The target is the addiction module toxin RelE from Spirochaetales.

Target sequence: MRIFKTKRFTKLSDKAGITDTDLITAAEEVNRGEYEADLGGGVFKKRVARVGAGKSGGYRVILFFRQDERLIFSYVFAKSNRGNIDDAELRAFRATAKGDLEYTEDQMNAFVKKGLYKELGA

Starting binder sequence: NEEIKSSIDELKENIEIYKIVKSMYKANLGNSKKSKRLKRQLGTLQPAIKAVIPLIKKKIKEALQ

In silico complex, binder last:
Amino acid sequence: MRIFKTKRFTKLSDKAGITDTDLITAAEEVNRGEYEADLGGGVFKKRVARVGAGKSGGYRVILFFRQDERLIFSYVFAKSNRGNIDDAELRAFRATAKGDLEYTEDQMNAFVKKGLYKELGA
Amino acid sequence: NEEIKSSIDELKENIEIYKIVKSMYKANLGNSKKSKRLKRQLGTLQPAIKAVIPLIKKKIKEALQ
């Protein structure tokens, strides 16, 4: 499975202190069926622990996922800052996921080369 | 406002992806199969970009209240 993060997500996760190791662990858990919610359209919500905060005080990531093939981290929020994403945001994520999950491997390689995505574990 | 900045970053990134896919489309006009796939991908990208704009407007409106 190839694992990516968007440039937007990279900025958010860096500010949050979420490491690439934390994200790879989370991606492997999702690939085994371990996630908080399947939001439809390939969009998933997953808990990621904060350093020192435990699961309930941690982060939630929004990711786009196709089993054994591709996972793209798209957004992250602290539960303390907002309770959840709203319906308009979810519709936008689903629209984006449709594109992100259908790009060819060559297109994904081009997006990484351009700095739009960063591949994890490569 | 960090949420507004983050949503603008998302919009900018989607537009950059659109430009790259459009460039690939123009470069592959002689390949019917590739150009049809690339044109469909542009058609998928347009609604995704359009969906982010109202989110930014809503966040600006909420920040002004």
């Amino acid at each position: 499975m190839r694992i990516f993060k968007t440039k937007r997500f990279t900025k958010l996760s860096d500010k949050a202190g979420i490491t690439d190791t934390d994200l790879i662990t989370a991606a492997e858990e999702v690939n085994r069926g371990e996630y908080e919610a399947d939001l439809g359209g390939g969009v998933f919500k997953k808990r990621v622990a904060r350093v020192g905060a435990g699961k309930s005080g941690g982060y939630r990531v929004i990711l786009f996922f196709r089993q054994d093939e591709r996972l793209i981290f798209s957004y992250v929020f602290a539960k303390s800052n907002r309770g959840n994403i709203d319906d308009a945001e979810l519709r936008a994520f689903r629209a984006t996921a449709k594109g992100d999950l259908e790009y060819t491997e060559d297109q994904m390689n081009a997006f990484v080369k351009k700095g739009l995505y960063k591949e994890l574990g490569a | 406002n960090e949420e507004i900045k983050s949503s603008i970053d998302e919009l900018k990134e989607n537009i950059e992806i659109y430009k790259i896919v459009k460039s690939m489309y123009k470069a592959n006009l002689g390949n019917s199969k590739k150009s049809k796939r690339l044109k469909r991908q542009l058609g998928t990208l347009q609604p995704a970009i359009k969906a982010v704009i109202p989110l930014i407007k809503k966040k600006i409106k909420e920040a002004l209240q």

All structures and outcomes here are model predictions, untested by experiment.

Round 1 makes the replacement E10Q in the binder's first helix, where Glu10 forms a salt bridge with the target's Arg8. Predicted binding is essentially unchanged, so the starting design remains the current lead. Gln10 still lies against Arg8 and hydrogen-bonds to it, suggesting that the charge is dispensable.

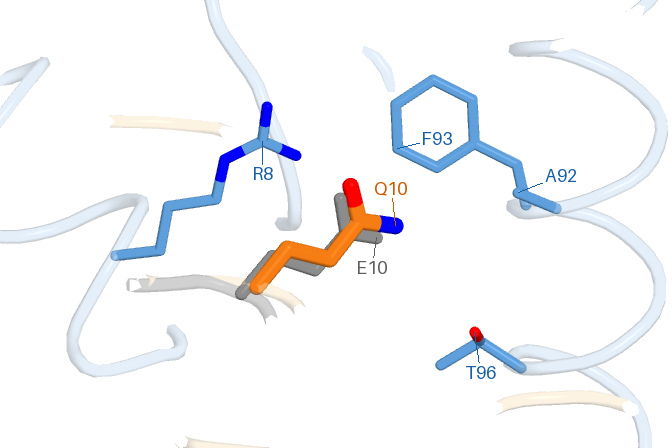
E10Q is shown near the target's Arg8, Phe93 and Thr96, with the old side chain gray, the new one orange and target residues blue. Here and below, any dashes link polar atoms that lie close in one sampled model; some don't hold up in repeat predictions, and the text doesn't count them.

Round 2 tries E3H/E10N/T44S. On the target, Glu3 hydrogen-bonds to Tyr75, Glu10 pairs with Arg8, and Thr44 rests against Lys98. The variant underperforms in silico. Asn10 stays against Arg8 without the salt bridge, His3 and Ser44 only graze their partners, and the binder's Ser6 loses its hydrogen bonds to Arg8. No replacement can be singled out.

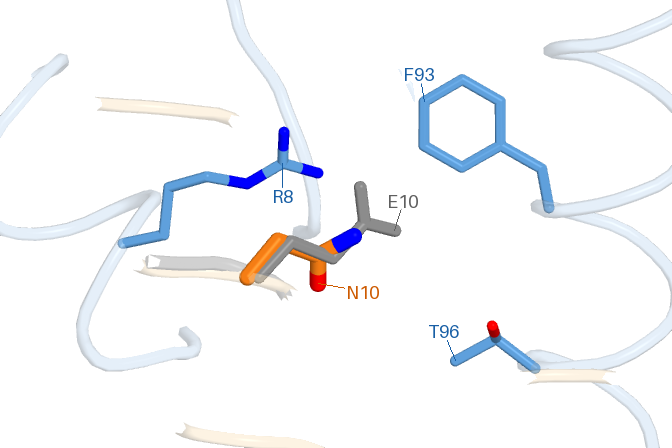
E10N is shown with the target's Arg8, Phe93 and Thr96.

Round 3 tests K59T in the second helix. Lys59 forms a salt bridge with the target's Glu89, though it also sits near the like-charged Arg8 and Arg82. This design is predicted to bind worse. Thr59 makes no lasting contact, probably because it is too short to reach Glu89.

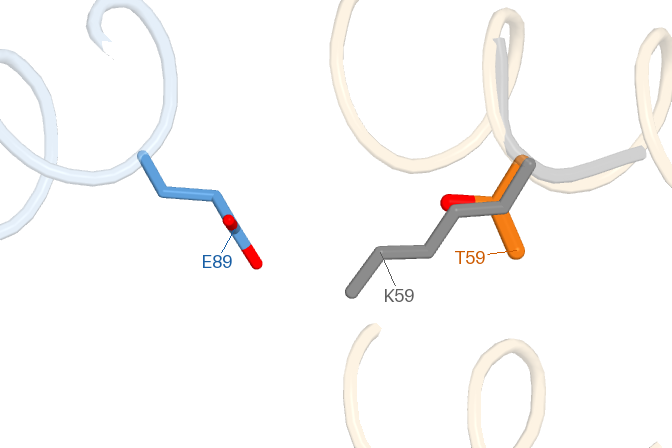
K59T is shown with the target's Glu89.

In round 4, I20G removes a side chain that nestles against the target's Phe111 and Lys114. Predicted binding is reduced. Gly20 only brushes Lys114; the likely costs are lost hydrophobic contact and glycine's poor helix propensity.

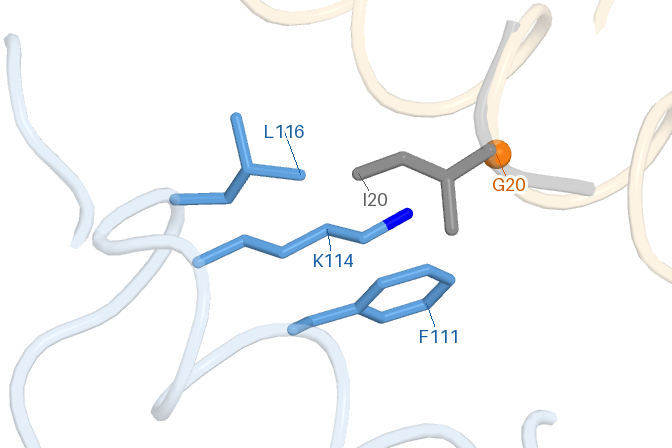
I20G is shown with the target's Phe111, Lys114 and Leu116.

Round 5 combines S6N/V21A/Q41S. Ser6 hydrogen-bonds to the target's Arg8, Val21 skims Tyr103, Gln107 and Phe111, and Gln41 lies against Tyr103 while hydrogen-bonding to Gln107. The result is far inferior by the score. Ser41 retains both interactions and Ala21 remains peripheral, but Asn6 loses the bonds to Arg8, making it a plausible, unproven cause.

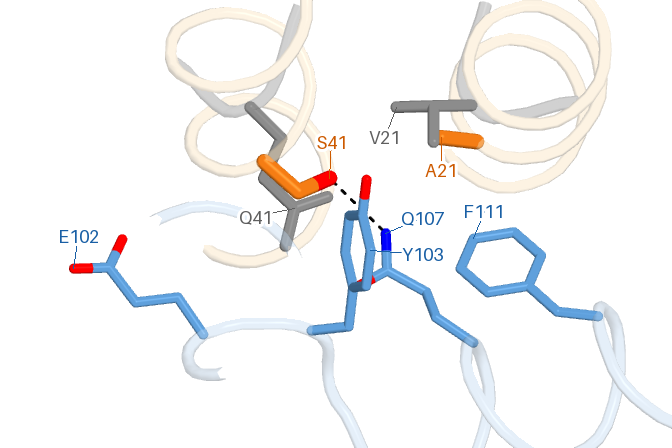
Q41S and V21A are shown with the target's Tyr103, Gln107 and Phe111.

Round 6 introduces I17V/Q41F/L45H. Ile17 sits against the target's aromatic Tyr103, Phe111 and Tyr117, Gln41 meets Tyr103 and Gln107, and Leu45 just reaches Tyr103. Predicted binding is greatly reduced. Val17 keeps the same partners, Phe41 spreads over Glu102 to Thr104 and touches Gln107 without a hydrogen bond, and His45 bonds to Tyr103. The contacts alone do not explain so large a drop.

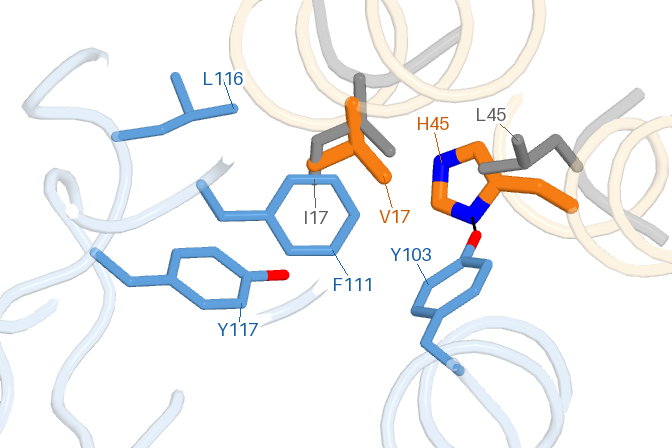
I17V and L45H are shown with the target's Tyr103, Phe111 and Tyr117.

Round 7 tries S6N/A48R/L55M. Ser6 bonds to the target's Arg8, while Ala48 lies against Ala95, and Leu55 against Ala88 and Glu89. The variant is predicted to bind much worse. Asn6 and Met55 make no stable contact, Arg48 meets Thr96 instead, and several unedited residues lose contacts. A long arginine in alanine's place may displace the binder, though the other replacements could contribute.

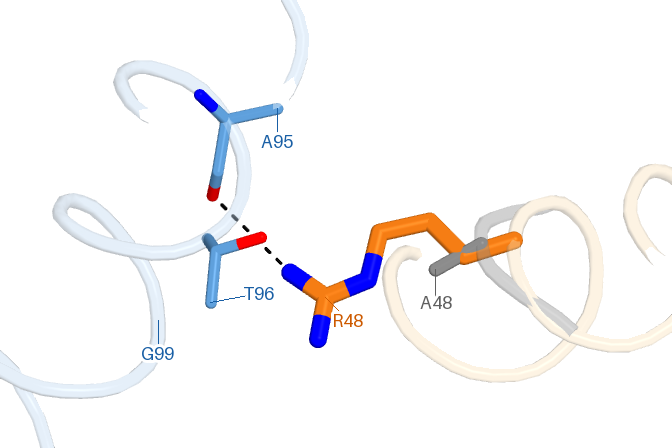
A48R is shown with the target's Ala95, Thr96 and Gly99, the old binder overlaid on the new pose.

Round 8 makes D9S/E16R/K58H. Asp9 and Lys58 form salt bridges with the target's Lys11 and Asp86, respectively, and Glu16 touches Leu116. By the score, the variant is inferior. Both bridges vanish. Arg16 keeps Leu116 and bonds to the backbone of Lys114, but brings positive charge near Lys7. Poorer charge matching is a reasonable explanation for the set.

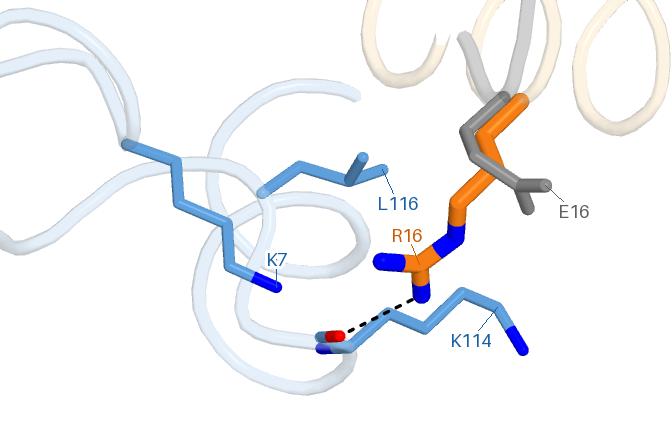
E16R is shown with the target's Lys7, Lys114 and Leu116.

Round 9 tests S6E alone, replacing the serine that hydrogen-bonds to the target's Arg8. It underperforms badly in silico. Glu6 touches Leu12 and gains a salt bridge with Lys15, but the Arg8 bonds disappear, as does the contact between the binder's Ile17 and the target's Tyr103. Together with the Asn6 variants, this suggests that the site needs a small side chain.

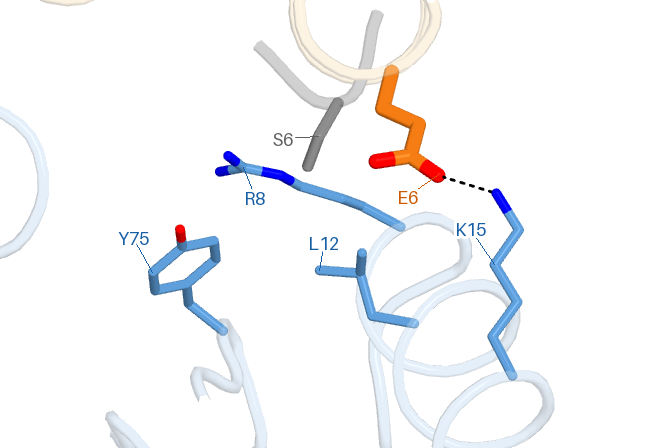
S6E is shown with the target's Arg8, Leu12, Lys15 and Tyr75.

In round 10, V21F enlarges a residue that skims the target's Tyr103, Gln107 and Phe111. Predicted binding is about the same, and the replacement is not kept. Phe21 presses against these residues, but the binder's Met24 loses Gln107 and its Gln41 loses Tyr103, so gains and losses may cancel.

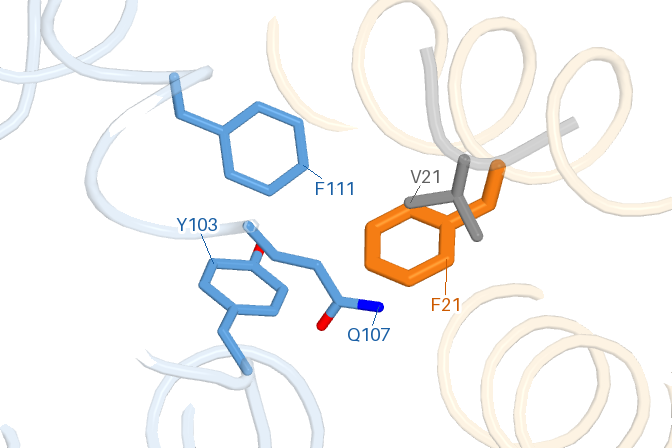
V21F is shown with the target's Tyr103, Gln107 and Phe111.

Round 11 isolates E10N, again changing the glutamate paired with the target's Arg8. The variant is level with the current lead by the score and is set aside. Asn10 still rests against Arg8. The loss in round 2 therefore probably arose from E3H, T44S or the combination.

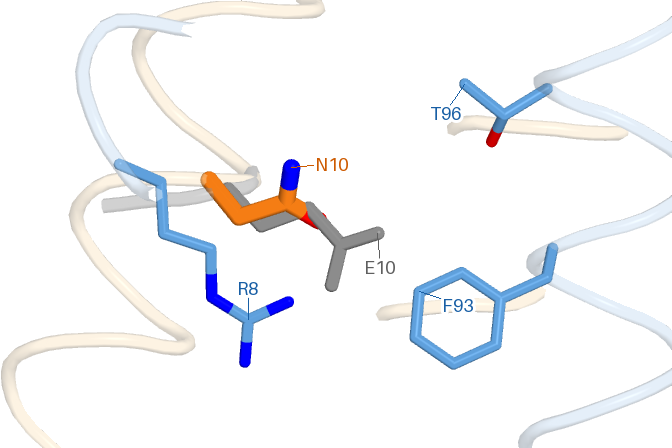
E10N is shown with the target's Arg8, Phe93 and Thr96.

Round 12 tests Q41Y, at the glutamine that touches the target's Tyr103 and hydrogen-bonds to Gln107. Predicted binding is sharply reduced. Tyr41 keeps both neighbors but hydrogen-bonds to the backbone of Glu102 instead, while the binder's Ile17 and Met24 lose contact with Tyr103 and Gln107, respectively. The ring may crowd this patch, as Phe41 may have done.

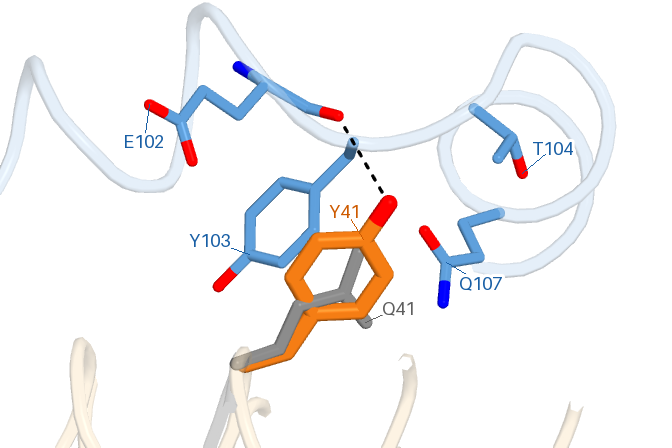
Q41Y is shown with the target's Glu102, Tyr103 and Gln107.

Round 13 makes N14L, at a residue that only grazes the target's Thr96. The variant outperforms the starting design in silico and becomes the current lead. Leu14 is just as loosely engaged; elsewhere, the binder's Glu13 gains the target's Leu116, and Ser6 loses its backbone hydrogen bond with Arg8. These contacts hardly explain the gain, which may reflect leucine's greater helix propensity.

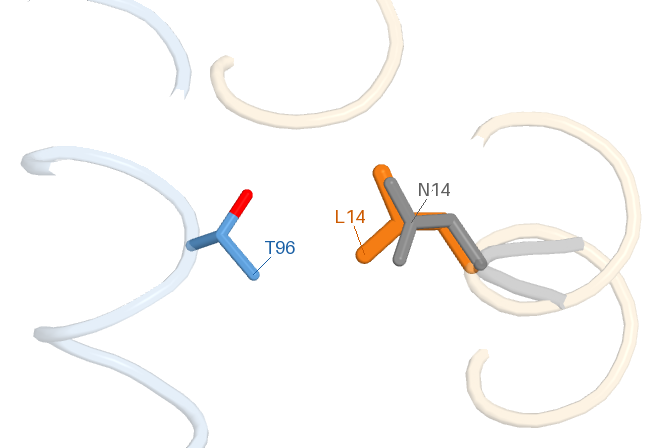
N14L is shown with the target's Thr96.

Round 14 adds E3D/E13F/Q41K to the Leu14 design. Glu3 now lightly touches the target's Arg82, Glu13 meets Lys7, Arg8 and Leu116 and bonds to the Arg8 backbone, and Gln41 engages Tyr103 and Gln107. This combination is predicted to bind far worse. The binder cannot be placed reliably on the target, so no structural cause can be assigned.

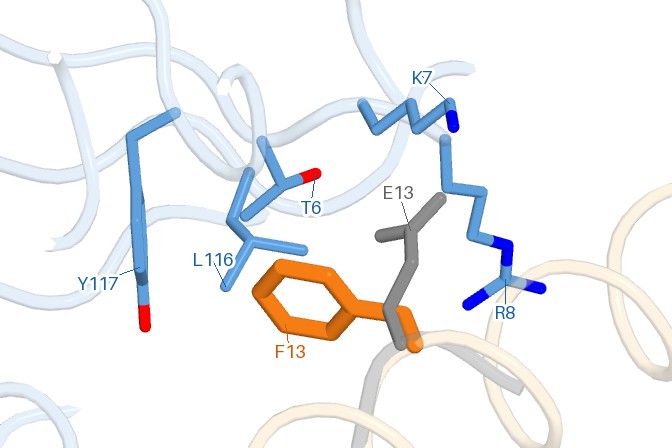
E13F is shown with the target's Lys7, Arg8 and Leu116.

Round 15 tries K59Y, changing the lysine paired with the target's Glu89. Predicted binding is effectively unchanged, and Lys59 stays. Tyr59 lies against Glu89 and hydrogen-bonds to it. Given the threonine result, reaching Glu89 seems to matter more than carrying a charge.

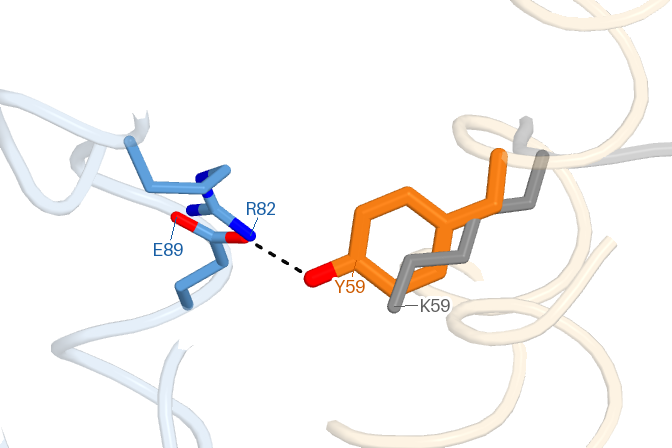
K59Y is shown with the target's Arg82 and Glu89.

Round 16 combines E10Q/E13I/I17N. Glu10 pairs with the target's Arg8, Glu13 contacts Lys7, Arg8 and Leu116, and Ile17 sits against Tyr103, Phe111 and Tyr117. The variant is predicted to bind better and becomes the current lead, retaining Leu14. Gln10 stays against Arg8, and Ile13 lies along Lys7 and Arg8. Asn17 keeps Tyr103 and Phe111 and hydrogen-bonds to Tyr117, whose hydroxyl suits a polar partner. Elsewhere, the binder's Lys58 loses its salt bridge. Since E10Q alone made little difference earlier, positions 13 and 17 are the likelier contributors, but neither is isolated.

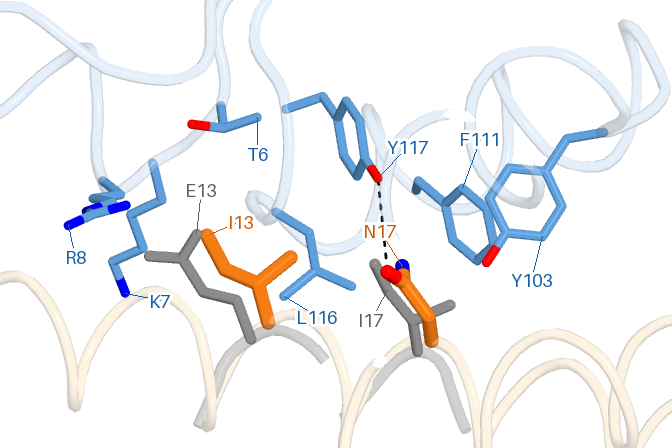
I17N and E13I are shown with the target's Lys7, Arg8, Tyr103, Phe111 and Tyr117.

Round 17 tests K5D/M24E/T44I. Lys5 has no persistent partner, Met24 touches the target's Gln107, and Thr44 touches Lys98. In silico the variant roughly matches the current lead, which stands. Asp5 remains unengaged, Glu24 hydrogen-bonds to Gln107, and Ile44 keeps Lys98, so preserved partners may explain the tolerance.

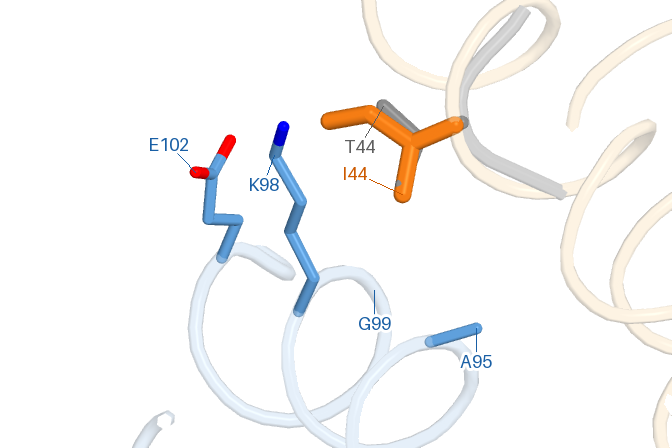
T44I is shown with the target's Ala95, Lys98 and Glu102.

Round 18 makes I13E/V21L/P47E. Ile13 lies along the target's Lys7 and Arg8, Val21 skims Tyr103, Gln107 and Phe111, and Pro47 grazes Ala95. Predicted binding is little changed, and the set is not kept. Glu13 recovers its earlier contacts and Glu47 stays marginal. Leu21 engages its neighbors more closely, while the binder's Asn17 and Met24 lose contacts, echoing the trade seen with Phe21. Ile13 thus appears nonessential, hinting that Asn17 mattered in round 16.

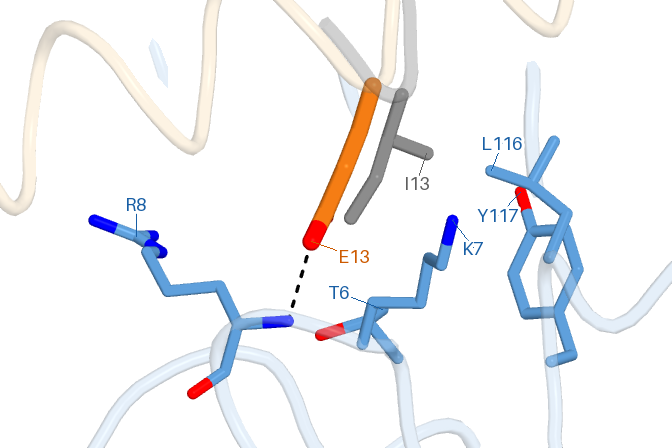
I13E is shown with the target's Lys7, Arg8 and Leu116.

Round 19 revisits K59Y in the current lead, where Lys59 pairs with the target's Glu89 near the like-charged Arg82. The two designs are comparable by the score, so lysine is retained. Tyr59 again hydrogen-bonds to Glu89, apparently an adequate substitute, and the binder's Lys58 regains its salt bridge with the target's Asp86.

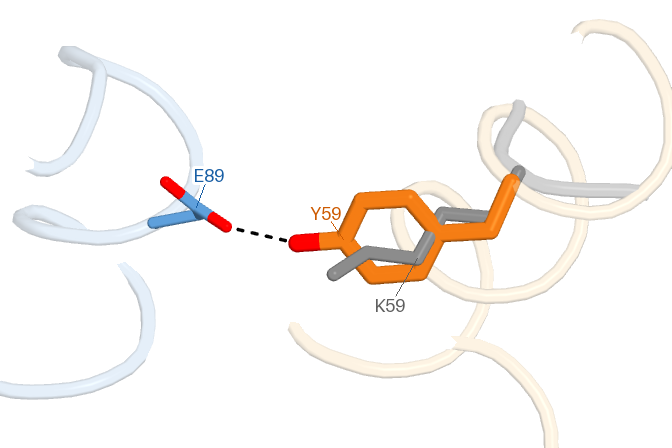
K59Y is shown with the target's Glu89.

The best design overall comes from round 16. It carries E10Q/E13I/N14L/I17N and is predicted to bind far better than the starting design.

Final binder sequence: NEEIKSSIDQLKILIENYKIVKSMYKANLGNSKKSKRLKRQLGTLQPAIKAVIPLIKKKIKEALQ

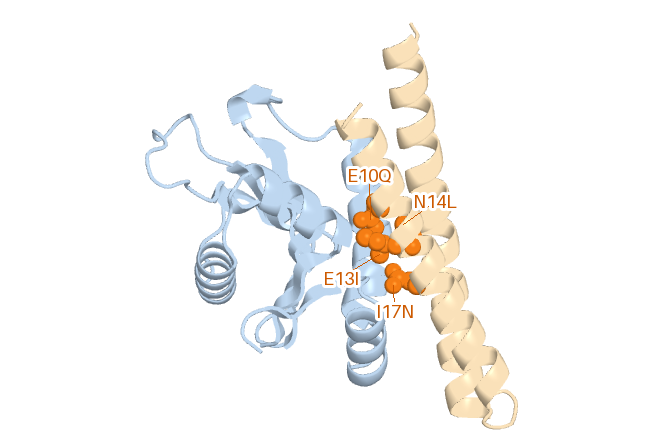
The final complex is shown with the target pale blue, the binder pale orange and the side chains that differ from the start as orange spheres.

Against this target, the predictions favor a first helix with small, polar Ser6 bonded to the target's Arg8, a bulky hydrophobic residue at 20 against Phe111 and Lys114, and leucine at 14. Asparagine at 17, bonded to the target's Tyr117, is favored in combination. Position 10 accepts glutamate, glutamine or asparagine, position 13 accepts isoleucine or glutamate, and extra bulk at 21 brings no net gain.

On the second helix, they favor Gln41 bonded to the target's Gln107 and a side chain at 59, such as lysine or tyrosine, that can reach and bond to Glu89. Evidence from combined replacements also supports keeping the binder's Ala48 and Leu55, and acidic residues at 9 and 16 near the target's lysines. The predictions disfavor enlarging Ser6, placing an aromatic ring at 41, or trimming positions 20 and 59 until they lose their partners.